# Side-chain edits at a nanobody interface with a Chromohalobacter DUF2218 protein

The nanobody (VHH) described here covers a mostly helical surface of a DUF2218 domain-containing protein from Chromohalobacter. The patch is rich in histidines, mixes hydrophobic and charged side chains, and extends over neighbouring loops and part of a strand.

Target sequence: MPVSHAVVPTTSGSRYINRLCKHWQHKLNVAHDEHQGRVEFDTGVCRLRAEPDALHLSLEAVDAEAREHLEHVVAVHLVRMASREDVDVAWRRDDA

Starting nanobody sequence: QVQLQESGGGLVQAGGSLRLSCAASGRDFFPSQMGWYRQAPGKEREFVATINIPGRTNYADSVKGRFTISRDNAKNTVYLQMNSLKPEDTAVYYCAAVDDFRNPRGTGPSDFDYWGQGTQVTVSS

Modelled complex:
């Protein structure tokens, strides 16, 4: 399965996990606490992990098209939720 | 509440062009896919074109090369540029959108979560 990762420099990772997970929790299978989050989309899974100075993201998707789609969906929502700071989500793919 | 509003329809001579627009409104609405469908009298609603967030497009064979779909994510708006119009393009054109968390692969109307009211396009010979 195609996988992507991103490391977002931020001290607000726990707040972003909470907001992202609450956005989708009424429509998707979502689990989260202040340090971690997991969002199950139809075509993949997004995992979030907050560290003091970084938010770590991973996406596992059913194929490359789904991975690209989820990369954009997650990034767009994170950027909007980070209105107080400039967040750049740079995905790195695990395939060749 | 999500609302889709189409505009740009009208009467045009065969061979002419029209540009349709569809603005999406609603709190926290970021459609993962938007598209256009059309329905002529007595016929089923048929797929015309789709575009997703990355910008990948899909077209019905009957419009490929003549129609171009595009989107402006900042305005939450999708466009359909229709060139070389034919009388058989006459139909009500509907804007459609998919919730941000879904990524359906089909082009059937049941894959779309939101629909506009439609705009009439009439192509005279």
């Amino acid at each position: 399965m195609p996988v992507s990762h991103a490391v977002v420099p931020t001290t607000s990772g726990s707040r972003y996990i909470n907001r992202l997970c609450k956005h989708w929790q009424h429509k998707l299978n979502v689990a989260h606490d202040e340090h971690q989050g997991r969002v199950e989309f139809d075509t993949g899974v997004c995992r979030l992990r907050a560290e003091p100075d970084a938010l770590h993201l991973s996406l596992e998707a059913v194929d490359a098209e789904a991975r690209e789609h989820l990369e954009h969906v997650v990034a767009v929502h994170l950027v909007r939720m980070a209105s107080r700071e400039d967040v750049d989500v740079a995905w790195r793919r695990d395939d060749a | 509440q999500v609302q889709l509003q189409e505009s740009g329809g009208g009467l045009v001579q065969a061979g002419g062009s029209l540009r349709l627009s569809c603005a999406a409104s609603g709190r926290d609405f970021f459609p993962s896919q938007m598209g256009w469908y059309r329905q002529a009298p007595g016929k089923e609603r048929e797929f015309v074109a789709t575009i997703n967030i990355p910008g990948r497009t899909n077209y019905a064979d009957s419009v490929k090369g003549r129609f171009t779909i595009s989107r402006d994510n900042a305005k939450n708006t999708v466009y359909l540029q229709m060139n070389s119009l034919k009388p058989e393009d006459t139909a009500v054109y509907y804007c459609a959108a998919v919730d941000d968390f879904r990524n359906p692969r089909g082009t059937g109307p049941s894959d779309f979560d939101y629909w506009g009211q439609g705009t009439q396009v009439t192509v005279s010979s």

All structures and outcomes are computed, with each variant judged by a score of its predicted interface and not by experiment. Numbering is sequential along each chain and follows no antibody scheme. Each variant is made from, and compared with, the current lead, which is initially the starting design. Edited residues always belong to the binder.

## P54->K + F101->L

This variant is predicted to bind more weakly than the starting design and is set aside. Before the edits, P54 in CDR2 rests against target E68 and H72, and F101 in CDR3 against target W24, K27, L28 and F41. The variant cannot be placed reliably on the target, so its contacts are unknown and neither edit can be singled out.

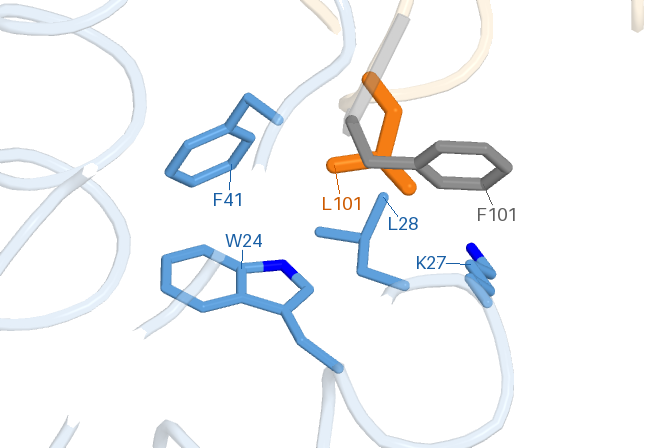
F101->L beside target W24, K27, L28 and F41, with the old side chain in gray, the new one in orange and target residues in blue. The close-ups each come from a single predicted structure, whose polar contacts are dashed; the text follows the consensus of the predictions, so the two can differ.

## N103->H

Predicted affinity is essentially unchanged, and the starting design remains the current lead. N103 in CDR3 touches only target H69, whereas histidine also reaches T43 and E65 and forms a backbone hydrogen bond with D42. Binder R105 loses its salt bridge to target D63, which may offset these gains.

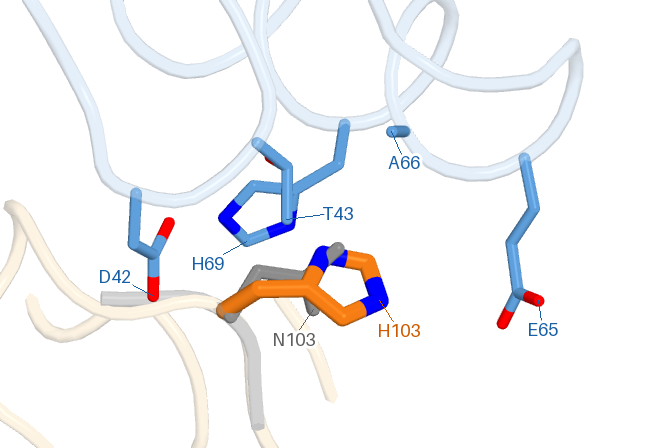
N103->H with target D42, T43, E65, A66 and H69.

## F101->E

The variant is about level with the current lead by the score and is not kept. Glutamate gives up target W24 but still lies against K27, L28 and F41, and both it and binder D100 gain salt bridges to target K27. Charge pairing appears to compensate for the lost ring, suggesting that this position need not be aromatic.

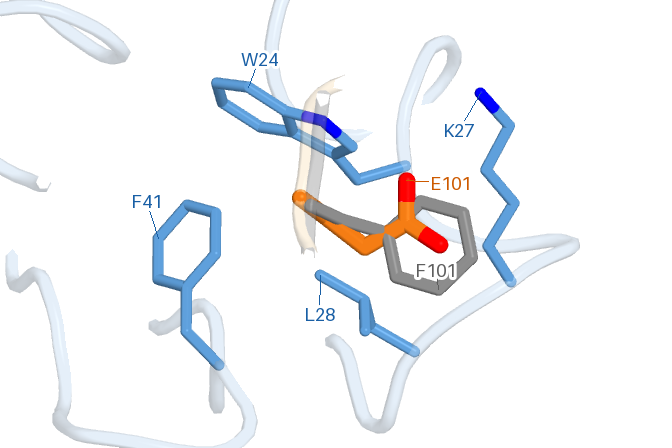
F101->E with target W24, K27, L28 and F41.

## S32->N + R105->K

Predicted affinity decreases, and both edits are dropped. In the current lead, S32 in CDR1 sits against target H69, and R105 in CDR3 forms salt bridges with target D63 and E65. Although both edits are chemically mild, the modelled complex is too uncertain to show which contact suffers.

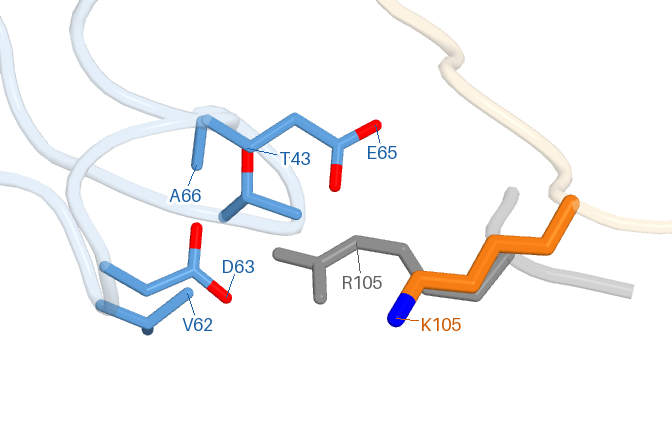
R105->K with target T43, V62, D63, E65 and A66.

## R56->K + D100->Y

This pair is far inferior by the score and is discarded. R56 in CDR2 originally pairs with target E68, while D100 in CDR3 hydrogen-bonds to target H23, W24 and H77. A bulky, neutral tyrosine would plausibly disrupt that network, but no dependable structure emerges, and the lysine may also contribute.

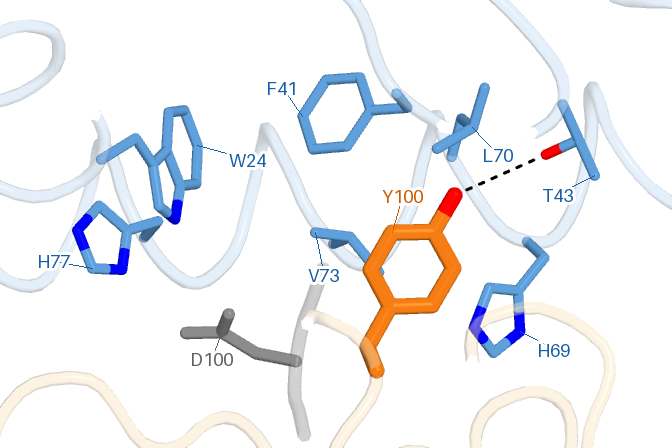
D100->Y with target W24, F41, T43, H69, L70, V73 and H77.

## R105->I

Binding is predicted to be weaker, so arginine stays. Isoleucine cannot form the salt bridges that R105 makes with target D63 and E65. Their loss is a likely cause in this background, although the variant's placement on the target is unresolved.

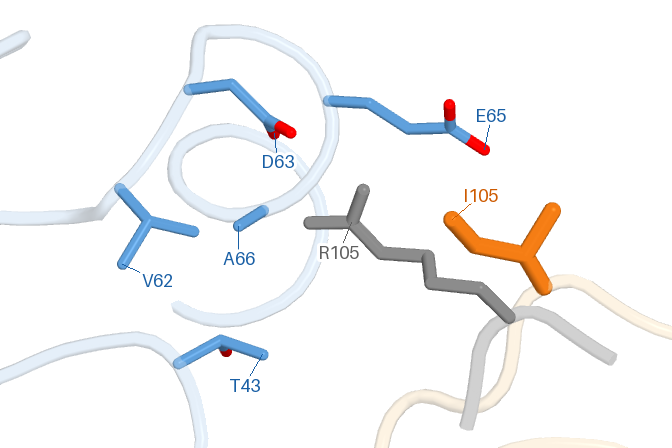
R105->I with target T43, V62, D63, E65 and A66.

## P54->L + N103->Y

The variant is predicted to bind far more tightly and becomes the current lead. L54 keeps the proline's partners, target E68 and H72. Y103 retains target H69, extends across T43 and A66, and adds a backbone hydrogen bond with D42. Target H69 also gains a hydrogen bond from binder S32 and a contact with binder P104, while binder R105 loses its salt bridge to target D63.

The broader packing around target H69 suggests that a large aromatic side chain suits position 103. However, leucine may also fit its site better, and this variant does not separate the two effects.

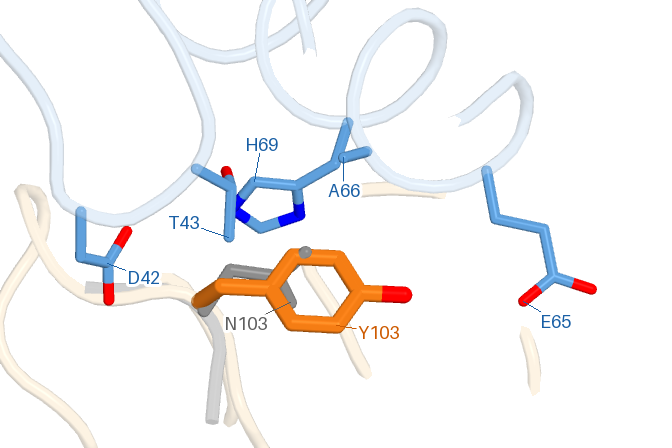
N103->Y with target D42, T43, E65, A66 and H69.

## D100->E

Predicted affinity decreases sharply, and aspartate is retained. D100 hydrogen-bonds to target H23, W24 and H77, whereas glutamate keeps only H77. Nearby contacts shift too: binder I53 leaves target V73, binder S32 loses its hydrogen bond to target H69, and binder Y103 trades target T43 for E65. Since the charge is conserved, the extra methylene probably moves the carboxylate out of the spot where it can meet all three partners.

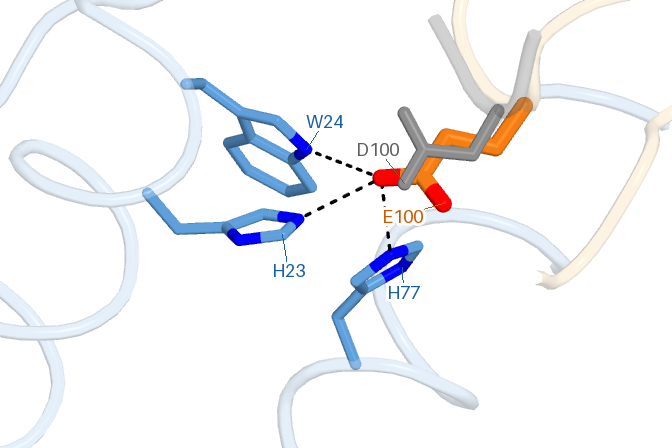
D100->E with target H23, W24 and H77.

## F101->T

This variant is superior by the score and takes over as the current lead. Threonine stays against target K27 and L28 but no longer reaches W24 or F41. Elsewhere, binder D28 gains a backbone hydrogen bond with target H23 and a contact with M81, and binder D99 comes against target K27. The smaller side chain may let neighbouring parts of the binder settle closer, outweighing its own lost contacts.

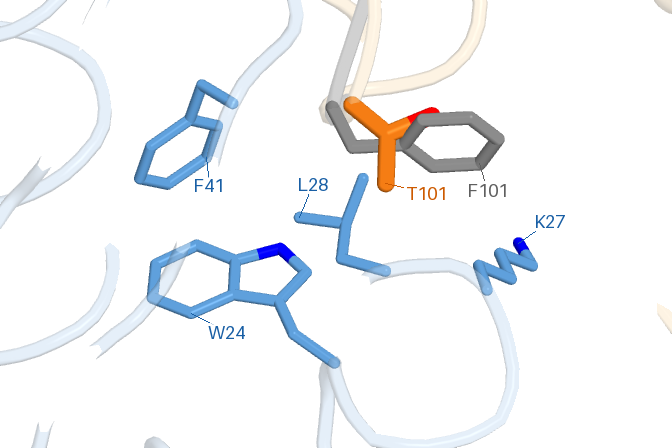
F101->T with target W24, K27, L28 and F41.

## R27->Y + T101->I

With these edits the binder is predicted to bind much more weakly, and neither is kept. Binder R27 in CDR1 makes a backbone hydrogen bond with target R80, while tyrosine finds no persistent partner. I101 touches target K27 and L28 just as threonine does. Binder S32 loses its hydrogen bond to target H69, and binder Y103 picks up target E65. The direct contacts point toward position 27, but a cost from the larger, nonpolar isoleucine cannot be excluded.

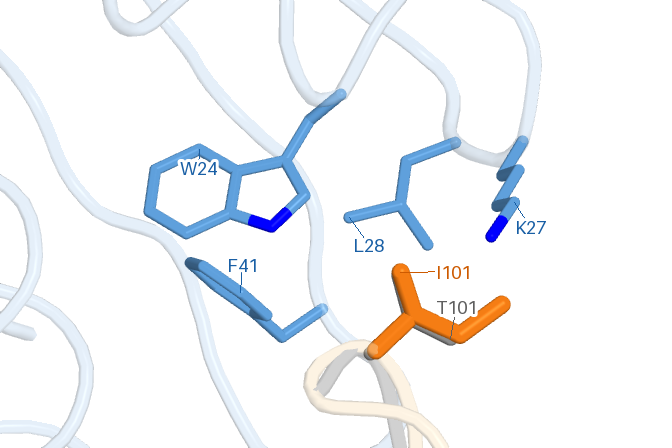
T101->I with target W24, K27, L28 and F41.

## Y103->A

The alanine variant is far inferior by the score, so tyrosine stays. The backbone hydrogen bond with target D42 survives, but packing against T43, A66 and H69 disappears. Binder S32 loses its hydrogen bond to target H69, binder P104 its contact with the same residue, and binder Y114 its hydrogen bond to target K27. This single edit isolates the tyrosine side chain, which appears both to cover the target surface and to support neighbouring contacts.

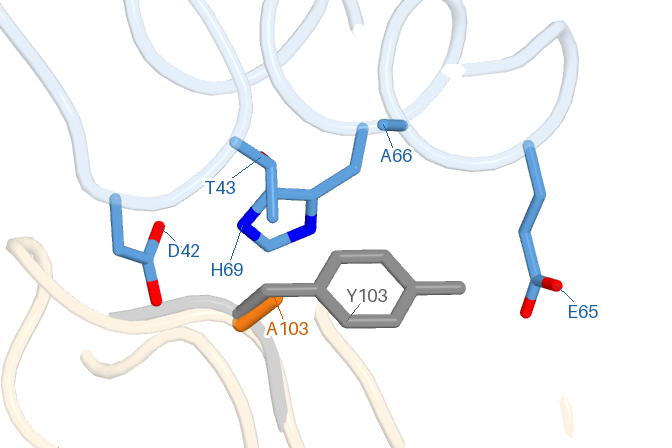
Y103->A with target D42, T43, E65, A66 and H69.

## F30->V

Predicted affinity increases, making this variant the current lead. F30 in CDR1 lies against target V76, H77 and R80. Valine keeps the first two and adds a backbone hydrogen bond with H77. Target R80 now hydrogen-bonds to binder framework residue N76, although the bond between binder S32 and target H69 is lost. A compact hydrophobic side chain seems to allow a closer approach to this helix.

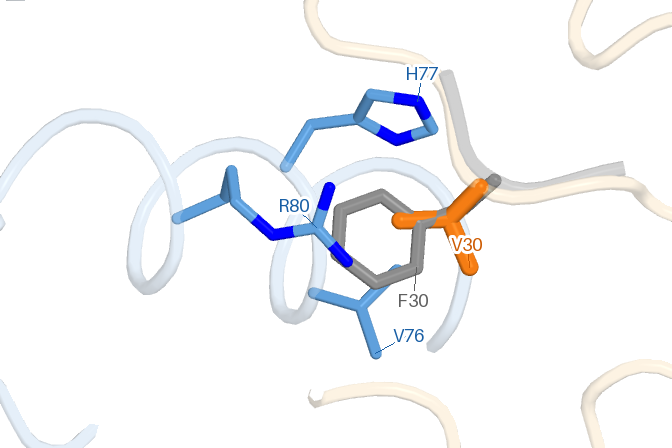
F30->V with target V76, H77 and R80.

## V30->W

Much weaker binding is predicted, and valine is retained. Tryptophan touches target V76, H77 and R80, as phenylalanine does, but forfeits the backbone hydrogen bond with H77. Also lost are the hydrogen bonds from binder D28 to target H23 and from binder N76 to target R80, along with the packing of binder D100 against target W24. This supports the inference that bulk at position 30 holds the surrounding polar groups apart.

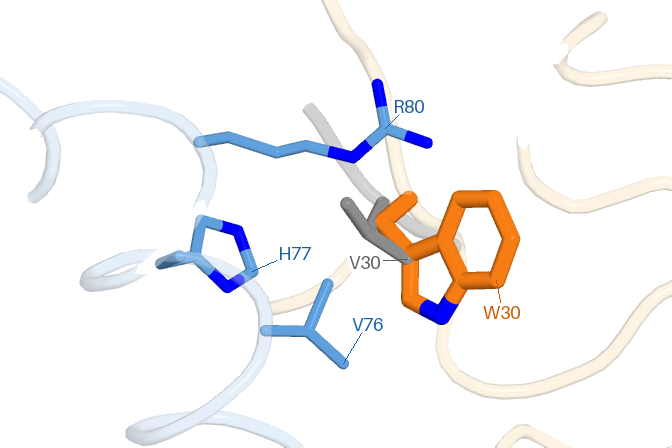
V30->W with target V76, H77 and R80.

## D100->S + T101->V

The pair is inferior by the score and is not carried forward. Serine only grazes target V73 and H77, in place of the aspartate's hydrogen bonds to H23, W24 and H77, while V101 preserves the contacts with target K27 and L28. Binder V30 and Y114 lose their hydrogen bonds to target H77 and K27, respectively, and binder I53 leaves target V76. Loss of the aspartate network is the likelier cause, though neither edit is tested alone.

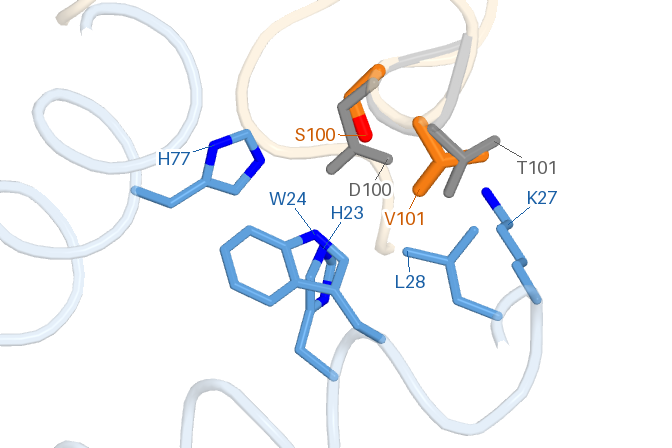
D100->S + T101->V with target H23, W24, K27, L28 and H77.

## D99->G + D100->S

Predicted affinity decreases steeply, leaving the current lead in place. Glycine removes the salt bridge between D99 in CDR3 and target K27, and S100 again makes only marginal contact with target V73 and H77. Binder D28 and V30 lose their backbone hydrogen bonds to the target, and binder I53 loses target V76. A new salt bridge from binder R105 to target D42 does not compensate.

The drop exceeds that of D100->S + T101->V, which may reflect the missing charge at position 99 or a more flexible loop. The two variants also differ at position 101, so the comparison is only suggestive.

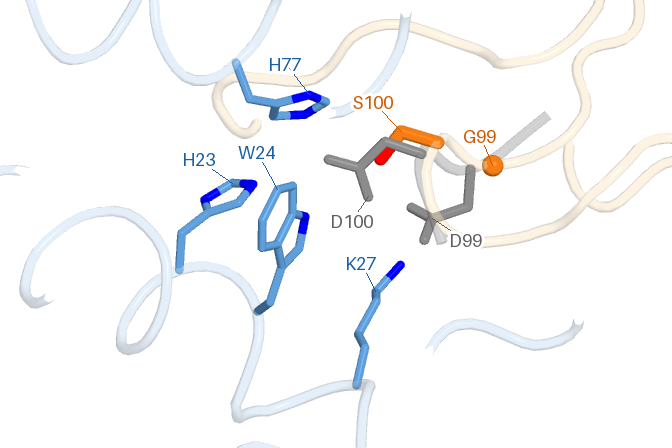
D99->G + D100->S with target H23, W24, K27 and H77.

## R105->K

The variant is predicted to bind about as tightly as the current lead and is not adopted. In this background R105 merely brushes target T43, and lysine has no lasting target contact. Binder D100 loses its packing against target W24 at little apparent cost. Position 105 seems to matter less once its original salt bridges are absent, although this edit also preserves the positive charge.

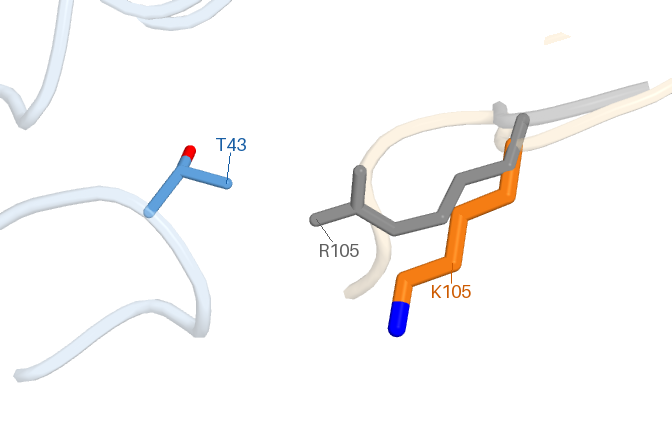
R105->K with target T43.

## The design with F30->V + P54->L + F101->T + N103->Y

The best design of the series carries these four edits. It is predicted to bind far more tightly than the starting design, and its interface is modelled with confidence.

Final nanobody sequence: QVQLQESGGGLVQAGGSLRLSCAASGRDFVPSQMGWYRQAPGKEREFVATINILGRTNYADSVKGRFTISRDNAKNTVYLQMNSLKPEDTAVYYCAAVDDTRYPRGTGPSDFDYWGQGTQVTVSS

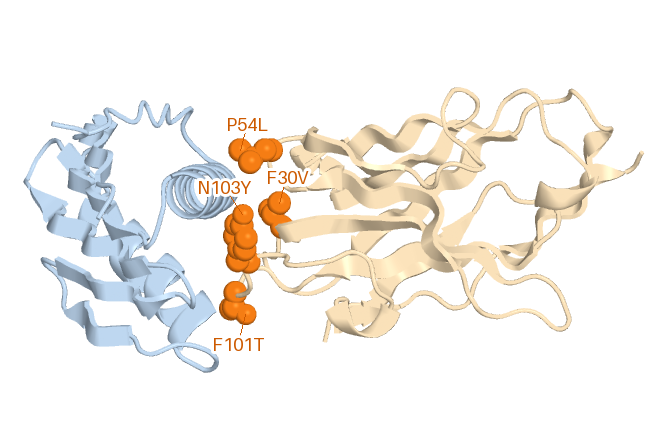
The whole final complex, with the target in pale blue, the binder in pale orange and the side chains that differ from the start as orange spheres.

The predictions favor an interface built around binder positions 100 and 103. Position 100 is best served by aspartate, whose short acidic side chain engages target H23, W24 and H77 together. Position 103 favors tyrosine spread across target T43, A66 and H69, whereas histidine brings no net gain over asparagine. Compact side chains do best at two other binder positions: valine at 30, against target V76 and H77, and threonine at 101, against target K27 and L28.

Supporting contacts come from binder I53 and L54 on the target helix around H72, and from the salt bridges of binder R56 with target E68 and binder D99 with target K27. None of these binder residues is edited alone, so their individual weights are uncertain. Binder R105 appears to matter mainly when it can reach target D63 and E65.

The predictions argue against lengthening or removing the acid at position 100, truncating the ring at 103, and placing a bulky aromatic residue at 30. On this surface they favor side chains that leave room for the surrounding hydrogen bonds, even where a larger one would touch more of the target.